Engineer: The target is a YtxH domain-containing protein from Bacteroidota, possibly one domain of a longer chain: MDITTLALTAYTLAQPFLTKTGEGIARKIGEDIWSIIKKPFVIKGVSNVEDSAITNKEDFQAQLQQELTNNPEFAAELQKQVMQAQTTLSGNFQQNISSENVEKQINIQQNTGNIQM
The binder is an 81-residue minibinder, which starts as: SLEAIAIAVFEIVEEVEPKDFMRLGRGLMRARNMSSRLARRDPRNARYYRSLEEIAQHGITALLFKMEIHGEKQAKAQANN

The predicted pose of the binder on its target:
């Protein structure tokens, strides 16, 4: 398990929830991931962890990596949630394209199927 | 370094435009698959190649997530018409 990679992925997945820009599956994934990320900061008594993560992105990323390095149980829990998100995203993507080229499938849906109303 | 490679992959995914999603995705899948093959063919460096494989896989995850968000925005725009 690569700590830098795990932290980058987890933060990326949490962003739509933190910025209130995600909907549906993306919001759900972000919320679930964030509920794990915030745990060590809440335990330390940090107030408004969300605000810190948004306004001080690079500093938060470094602190997250430090927590993952220092707490193997936290790292394992976060990795598990990231893997669940990967499974969800891969499954949803495959259902939308079936067995065809994804670029062609997306273009057909946008131009002929869903727009014809 | 592996850290620098991971950072670069995530910066590329962050900046990629929708027209290039599939091209980047194919590139990341190719990198993941090559790293897996190299890990099997070169046991002395297998740990390094497994780390590269992991980085590519997480890059794919981040890209799929960005594609999901893009699709949500497209669907919302169409529903408002």
């Amino acid at each position: 398990m690569d700590i830098t990679t795990l932290a980058l992925t987890a933060y990326t997945l949490a962003q739509p929830f933190l910025t209130k820009t995600g909907e549906g599956i993306a919001r759900k994934i972000g919320e679930d991931i964030w509920s794990i990320i915030k745990k060590p900061f809440v335990i330390k008594g940090v107030s408004n962890v969300e605000d810190s993560a948004i306004t001080n992105k690079e500093d938060f990323q470094a602190q997250l990596q430090q927590e993952l390095t220092n707490n193997p149980e936290f790292a394992a829990e976060l990795q598990k949630q990231v893997m669940q998100a990967q499974t969800t995203l891969s499954g949803n993507f495959q259902q939308n394209i079936s067995s065809e080229n994804v670029e062609k499938q997306i273009n057909i849906q946008q131009n002929t199927g869903n727009i014809q109303m | 370094s592996l850290e620098a490679i991971a950072i670069a992959v995530f910066e590329i995914v962050e900046e990629v435009e929708p027209k290039d999603f599939m091209r980047l995705g194919r590139g990341l899948m190719r990198a993941r698959n090559m790293s897996s093959r190299l890990a099997r063919r070169d046991p002395r460096n297998a740990r390094y190649y497994r780390s590269l494989e992991e980085i590519a896989q997480h890059g794919i995850t981040a890209l799929l997530f960005k594609m999901e968000i893009h699709g949500e925005k497209q669907a919302k725009a169409q529903a408002n018409n």
Where do the two meet?

Analyst: Mostly helix against helix. On the target, the site takes in the first helix (T4 to P16), the stretch around E23 to I29, and the long helix from Q86 to K104. The binder's helix 3 does most of the work: F65 sits among the target's L13, P16, A26, I29 and L89, and L64 lies against L89 and F93. At one end, E72 and K76 meet the target around E23; at the other, E54 and H58 meet its first residues. Helix 1 adds E3 and F10. Every structure and outcome we discuss is computed; nothing has been measured at the bench.

Engineer: Start with H58→A, on helix 3. What happens?

Analyst: This mutation is predicted to be beneficial, and the mutant becomes the current lead. H58 rests against the target's T5 and T9 and hydrogen-bonds to T9; A58 only grazes both. The binder also resettles, so M22 now meets F93 while E54 loses M1. The small side chain may simply fit better beside the threonines, but the contacts don't fully explain the gain.

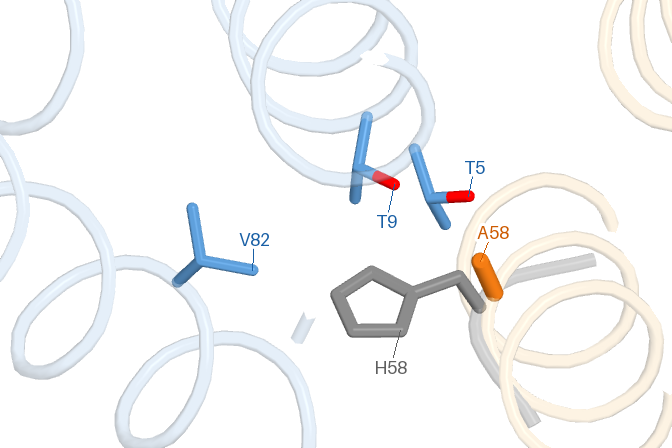
Close-up of H58→A, with the old side chain in gray, the new one in orange and the target's T5, T9 and V82 in blue. Here and below, any dashes link polar atoms that lie close in one sampled model; the discussion ignores those that don't recur across predictions.

Engineer: Next, G25→L/G71→K. Neither glycine has a steady contact with the target.

Analyst: Together they are expected to help, and this mutant is the new current lead. L25, on helix 2, reaches the target's F93 and I106, while K71, on helix 3, hydrogen-bonds to N96. E68 loses its touch on L89. Leucine probably helps by offering a greasy surface where glycine has no side chain, but the pair was tested together, so neither mutation can claim the credit.

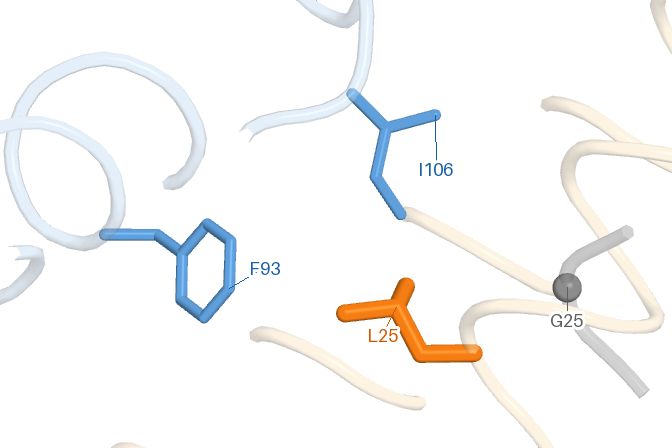
Close-up of G25→L beside the target's F93 and I106.

Engineer: What about I7→L/F65→G? I7 is on helix 1 and only brushes L8.

Analyst: The pair is predicted to be strongly deleterious, so the current lead stays. F65 fills the pocket formed by L13, P16, A26, I29 and L89. The mutant has no reliable predicted placement, so its new contacts can't be read. Losing a large aromatic side chain from greasy surroundings is a likely cause, though this pair alone can't prove it.

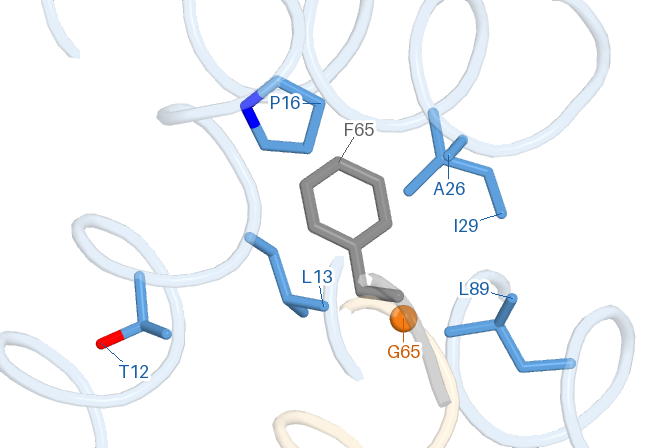
Close-up of F65→G with the target's T12, L13, P16, A26, I29 and L89.

Engineer: Then F65→P, on its own?

Analyst: That single mutation is expected to hurt badly, and the current lead is unchanged. P65 still meets L13 and L89 but gives up P16, A26 and I29. The binder moves, and M22 loses F93, K71 loses its hydrogen bond to N96, and E72 loses one to the backbone of A26. New contacts from T61, A62 and I69 don't make up for it. Proline is smaller than phenylalanine and tends to disrupt helices, so either property could be to blame.

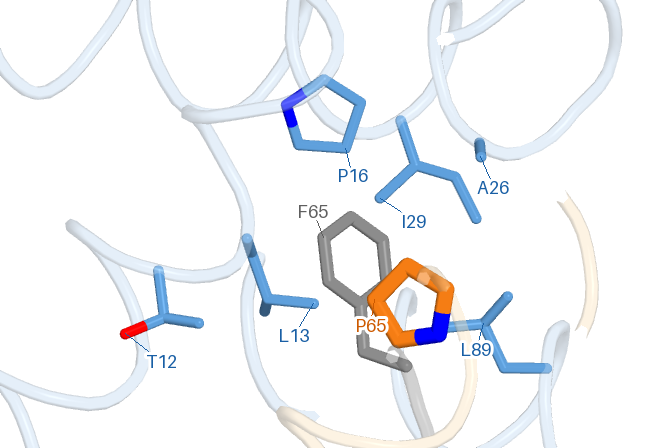
Close-up of F65→P with the target's T12, L13, P16, A26, I29 and L89.

Engineer: Now E68→M, one helix turn from L64.

Analyst: It is predicted to be neutral, and the current lead holds. E68 hydrogen-bonds to the target's N92. M68 gives that up and instead lies against I25, A26, L89 and N92. Nearby, I69 gains A26 and K71 touches N96, but E72 no longer rests against E23. The greasy contact gained may roughly offset the polar one lost.

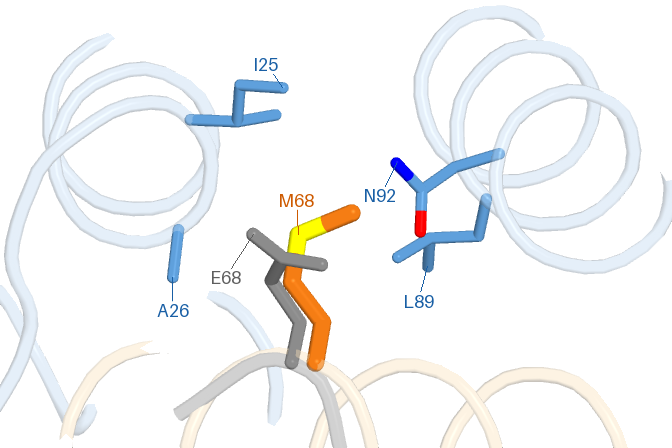
Close-up of E68→M with the target's I25, A26, L89 and N92.

Engineer: F10→V/R32→V? R32 is on helix 2, with no steady target contact.

Analyst: The pair is predicted to be deleterious, so the current lead remains. F10, on helix 1, covers the target's L8 and T9; V10 keeps only L8. V32 still finds no partner. Q57 also loses Q86, despite small gains by M29, T61 and K71. The shorter valine probably covers less of the target, but the two changes aren't separated here.

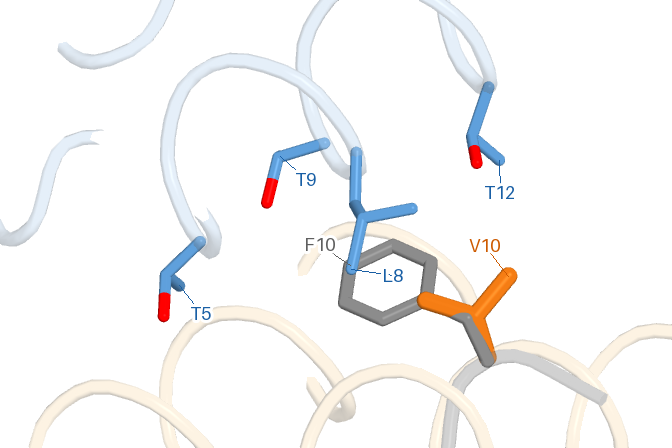
Close-up of F10→V with the target's T5, L8, T9 and T12.

Engineer: How does R32→H/Q57→N compare?

Analyst: No real change is expected, and the current lead is kept. Q57 lies against the target's Q86; the shorter N57 hydrogen-bonds to it instead. H32 has no steady contact, just like the arginine. One polar side chain seems to stand in for another at 57.

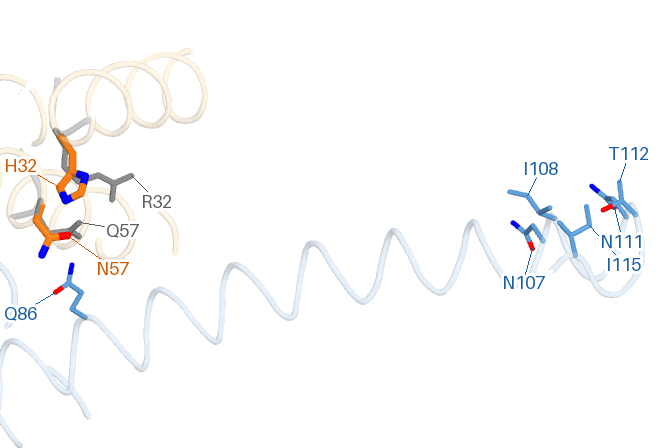
Close-up of Q57→N and R32→H with the target's Q86, N107, I108, N111, T112 and I115.

Engineer: M29→W/A58→E puts larger side chains on helices 2 and 3.

Analyst: The pair is predicted to be strongly deleterious, and the current lead stands. M29 touches I106 and I108, whereas W29 turns to F93 and V102. E58 meets M1, T5 and T9 and hydrogen-bonds to Q86, where A58 made only light contact. On paper that is more contact, so the list doesn't explain the loss, and we can't say which mutation causes it.

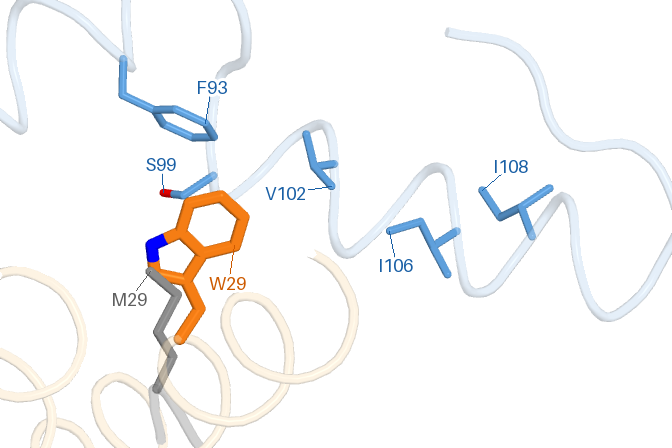
Close-up of M29→W with the target's F93, S99, V102, I106 and I108.

Engineer: And F10→T/T61→L?

Analyst: It is expected to hurt, so the current lead doesn't change. T10 makes only light contact with L8 and T12, where F10 covered L8 and T9. L61 reaches T9 and Q86 but loses T61's hydrogen bond to Q86. E68 and E72 pick up contacts with L89 and G24. The loss of aromatic bulk at 10 is a plausible reason, although T61→L may contribute.

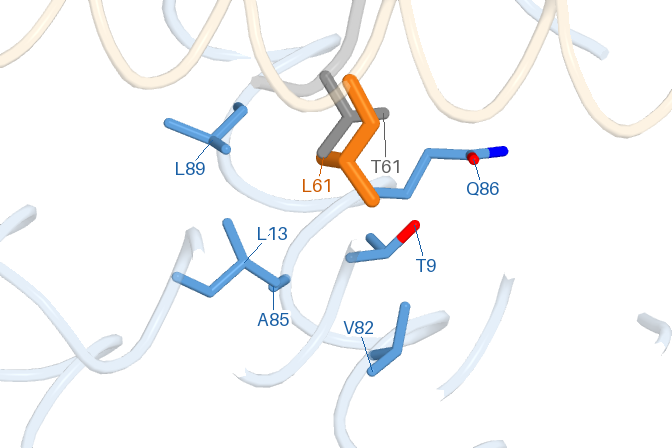
Close-up of T61→L with the target's T9, L13, V82, A85, Q86 and L89.

Engineer: L64→Q, by itself?

Analyst: This one is predicted to be strongly deleterious, and the current lead stays in place. L64 sits against the target's L89 and F93. The mutant's placement is too uncertain to read new contacts. Glutamine is a similar size but polar, so it probably suits these greasy neighbors poorly.

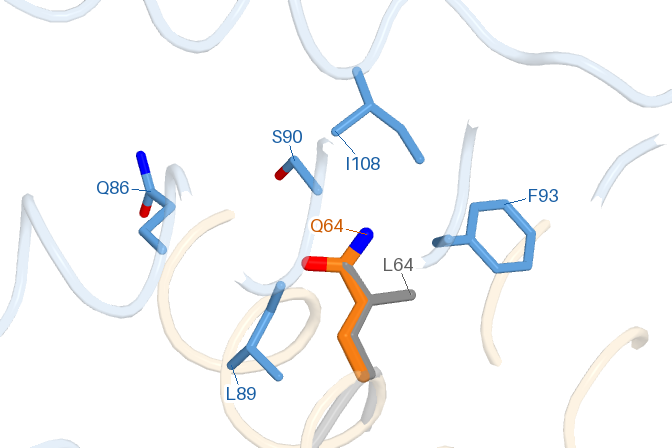
Close-up of L64→Q, laid onto the earlier design's pose, with the target's Q86, L89, S90, F93 and I108.

Engineer: M22→F/R32→Y adds two aromatics to helix 2.

Analyst: Predicted neutral, with the current lead retained. F22 keeps M22's contact with F93 and adds I97 and I106. Y32 touches G113 and I115 and hydrogen-bonds to the backbone of G113. All that extra contact brings no expected gain, and the contacts don't say why.

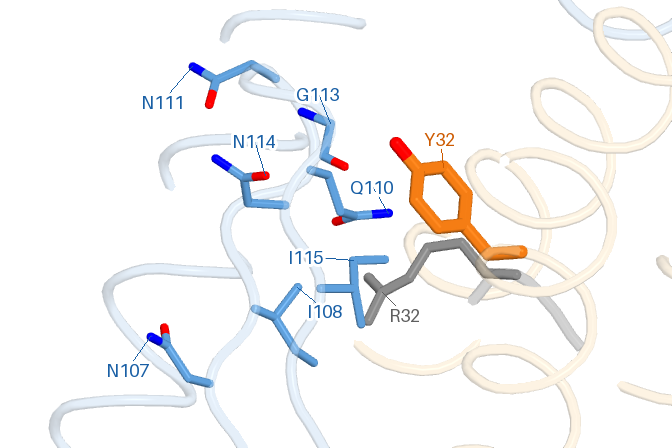
Close-up of R32→Y with the target's N107, I108, Q110, N111, G113, N114 and I115.

Engineer: Now R32→L/E54→Q.

Analyst: Again, little difference is expected, and the current lead carries on. E54, near the start of helix 3, hydrogen-bonds to the backbone of the target's D2. Q54 loses that and just skims M1, D2 and T5, while L32 finds no steady contact. The bond at D2 seems to matter little, at least in this pairing.

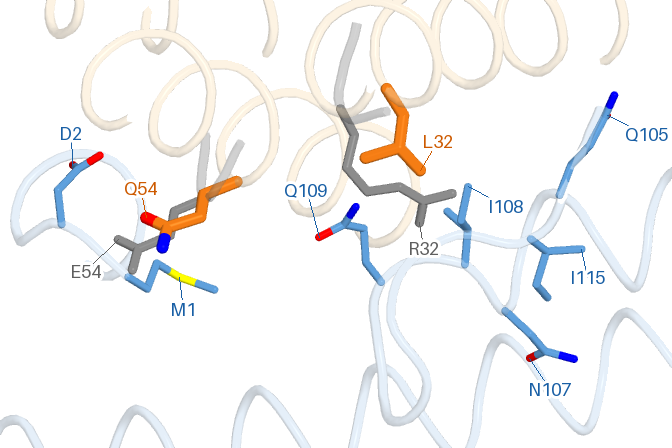
Close-up of E54→Q and R32→L with the target's M1, D2, Q105, N107, I108, Q109 and I115.

Engineer: A62→E/E72→R, both on helix 3?

Analyst: The pair is predicted to be strongly deleterious, leaving the current lead as it was. A62 lightly touches T12. E72 sits against E23 and hydrogen-bonds to the backbone of E23, I25 and A26. With no dependable placement for the mutant, we can't see what replaces those contacts, or tell which mutation does the damage.

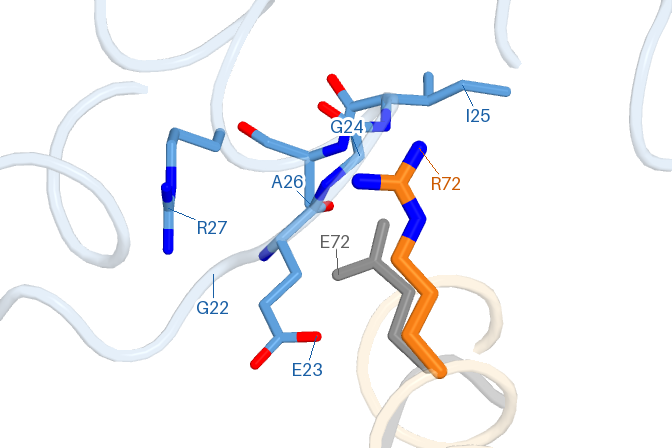
Close-up of E72→R, laid onto the earlier design's pose, with the target's G22, E23, G24, I25, A26 and R27.

Engineer: Then A62→Y alone?

Analyst: It is predicted to be neutral, and the current lead persists. Y62 makes firmer contact with T12 than alanine does, and I69 gains A26. Position 62 evidently has room for a large side chain, but filling it isn't expected to pay off.

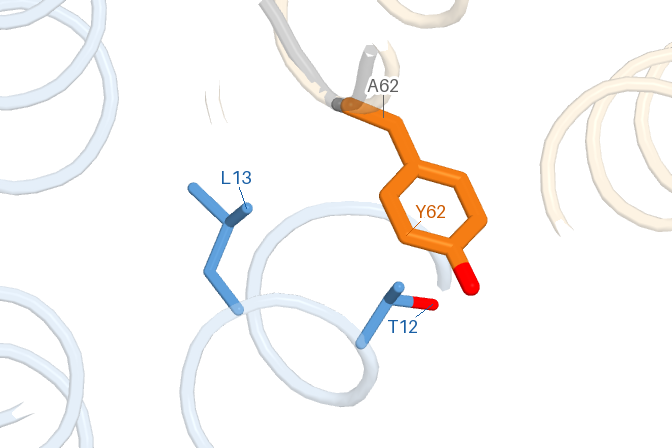
Close-up of A62→Y with the target's T12 and L13.

Engineer: N33→M/K71→Q?

Analyst: About the same as before, by prediction, so the current lead stays. Q71 keeps the hydrogen bond to N96 that K71 makes, and position 33, on helix 2, has no steady contact either way. With the polar link preserved, a level result is unsurprising.

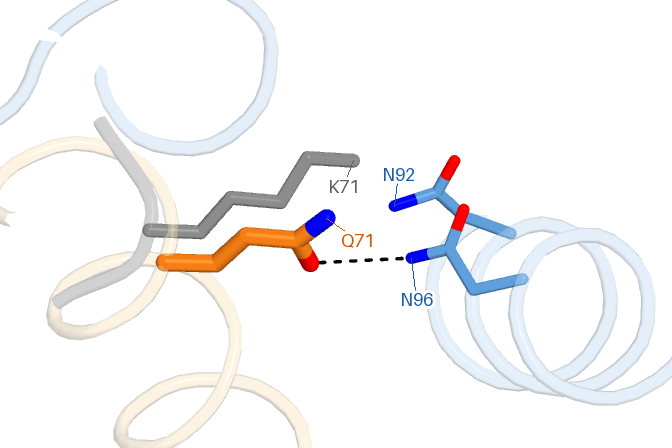
Close-up of K71→Q with the target's N92 and N96.

Engineer: And A58→S/K71→G?

Analyst: Also predicted neutral, and the current lead is not replaced. S58 skims M1, T5 and T9, much as A58 skims the two threonines. G71 loses the bond to N96, while I69 gains A26. Serine is nearly as small as alanine, which may be why it is tolerated; the bond from 71 doesn't look essential.

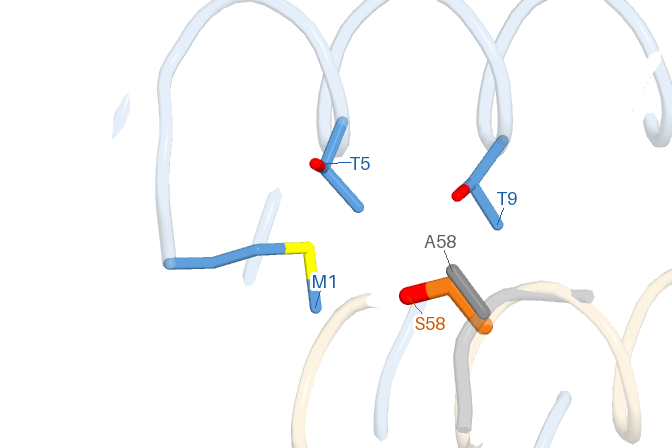
Close-up of A58→S with the target's M1, T5 and T9.

Engineer: M22→Q/E68→Q puts a glutamine on each of two helices.

Analyst: The pair is expected to help, and this mutant becomes the current lead. M22 touched F93; Q22 hydrogen-bonds to N96, S99 and E100, and to the backbone of N96. Q68 keeps E68's bond to N92 and adds contact with I25, L89 and F93. The binder shifts, bringing R26 against E100 and into a salt bridge with E103. L25 trades F93 for N96, K71 loses its bond to N96, and E72 loses one to the backbone of E23. Uncharged polar side chains probably suit this mixed surface, but the two mutations share the credit.

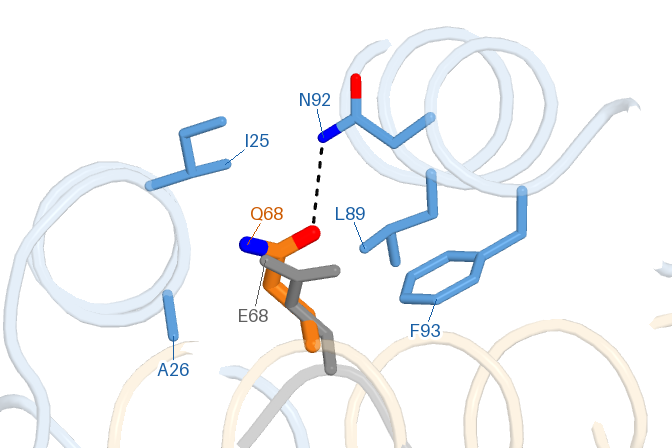
Close-up of E68→Q with the target's I25, A26, L89, N92 and F93.

Engineer: On that lead, A58→Q/E72→V?

Analyst: It is predicted to be strongly deleterious, so the current lead stays. Q58 gains contact with M1, T5 and T9. V72 only skims E23, losing G24 and the hydrogen bonds to the backbone of I25 and A26, which valine's side chain cannot make. The binder also shifts, and Q22 loses its bonds to N96 and S99. The lost polar contacts are a likely factor, but A58→Q isn't ruled out.

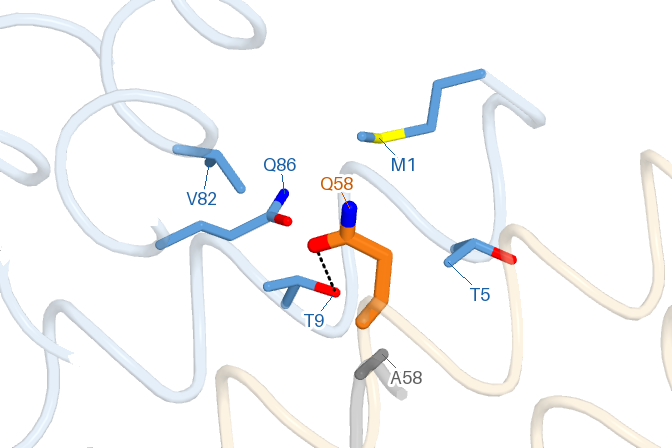
Close-up of A58→Q with the target's M1, T5, T9, V82 and Q86.

Engineer: Which design comes out on top?

Analyst: The mutant carrying M22→Q, G25→L, H58→A, E68→Q and G71→K. It is predicted to be far better than the start, with a confident modelled interface.
Best design: SLEAIAIAVFEIVEEVEPKDFQRLLRGLMRARNMSSRLARRDPRNARYYRSLEEIAQAGITALLFKMQIHKEKQAKAQANN

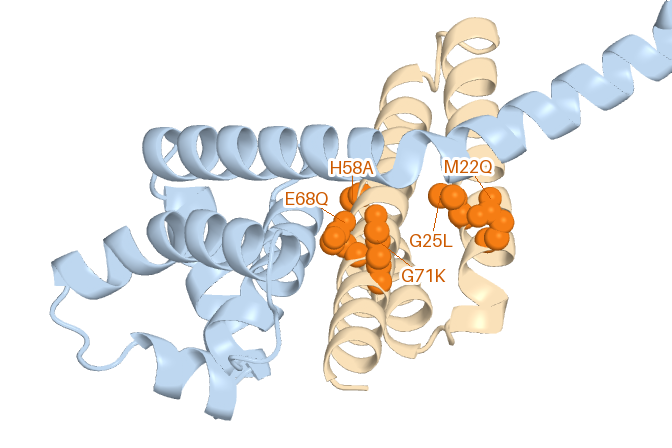
The whole final complex, with the target in pale blue, the binder in pale orange and the side chains that differ from the start as orange spheres.

Engineer: So what does this target want from a binder?

Analyst: The predictions favor a greasy core on helix 3. Keep phenylalanine at 65, against L13, P16, A26, I29 and L89, and leucine at 64, against L89 and F93; F65→P and L64→Q each hurt badly alone. Phenylalanine at 10 also looks worth keeping, though both replacements came with a second mutation.

Around that core, they favor polar side chains matched to the target's long helix: glutamine at 22 and 68, near N96 and N92. That pair was tested only together, and methionine at 68 is neutral. Leucine at 25 arrived in a helpful pair; lysine came with it at 71, where glutamine and glycine later look neutral in pairs.

At 58, stay small: alanine helps alone and serine is tolerated in a pair, while glutamate and glutamine both appear in badly hurt pairs. Glutamate at 72 is best left alone, since arginine and valine there also appear in such pairs. Finally, don't chase contact for its own sake: larger side chains at 32 and 62 gain contact without any expected benefit.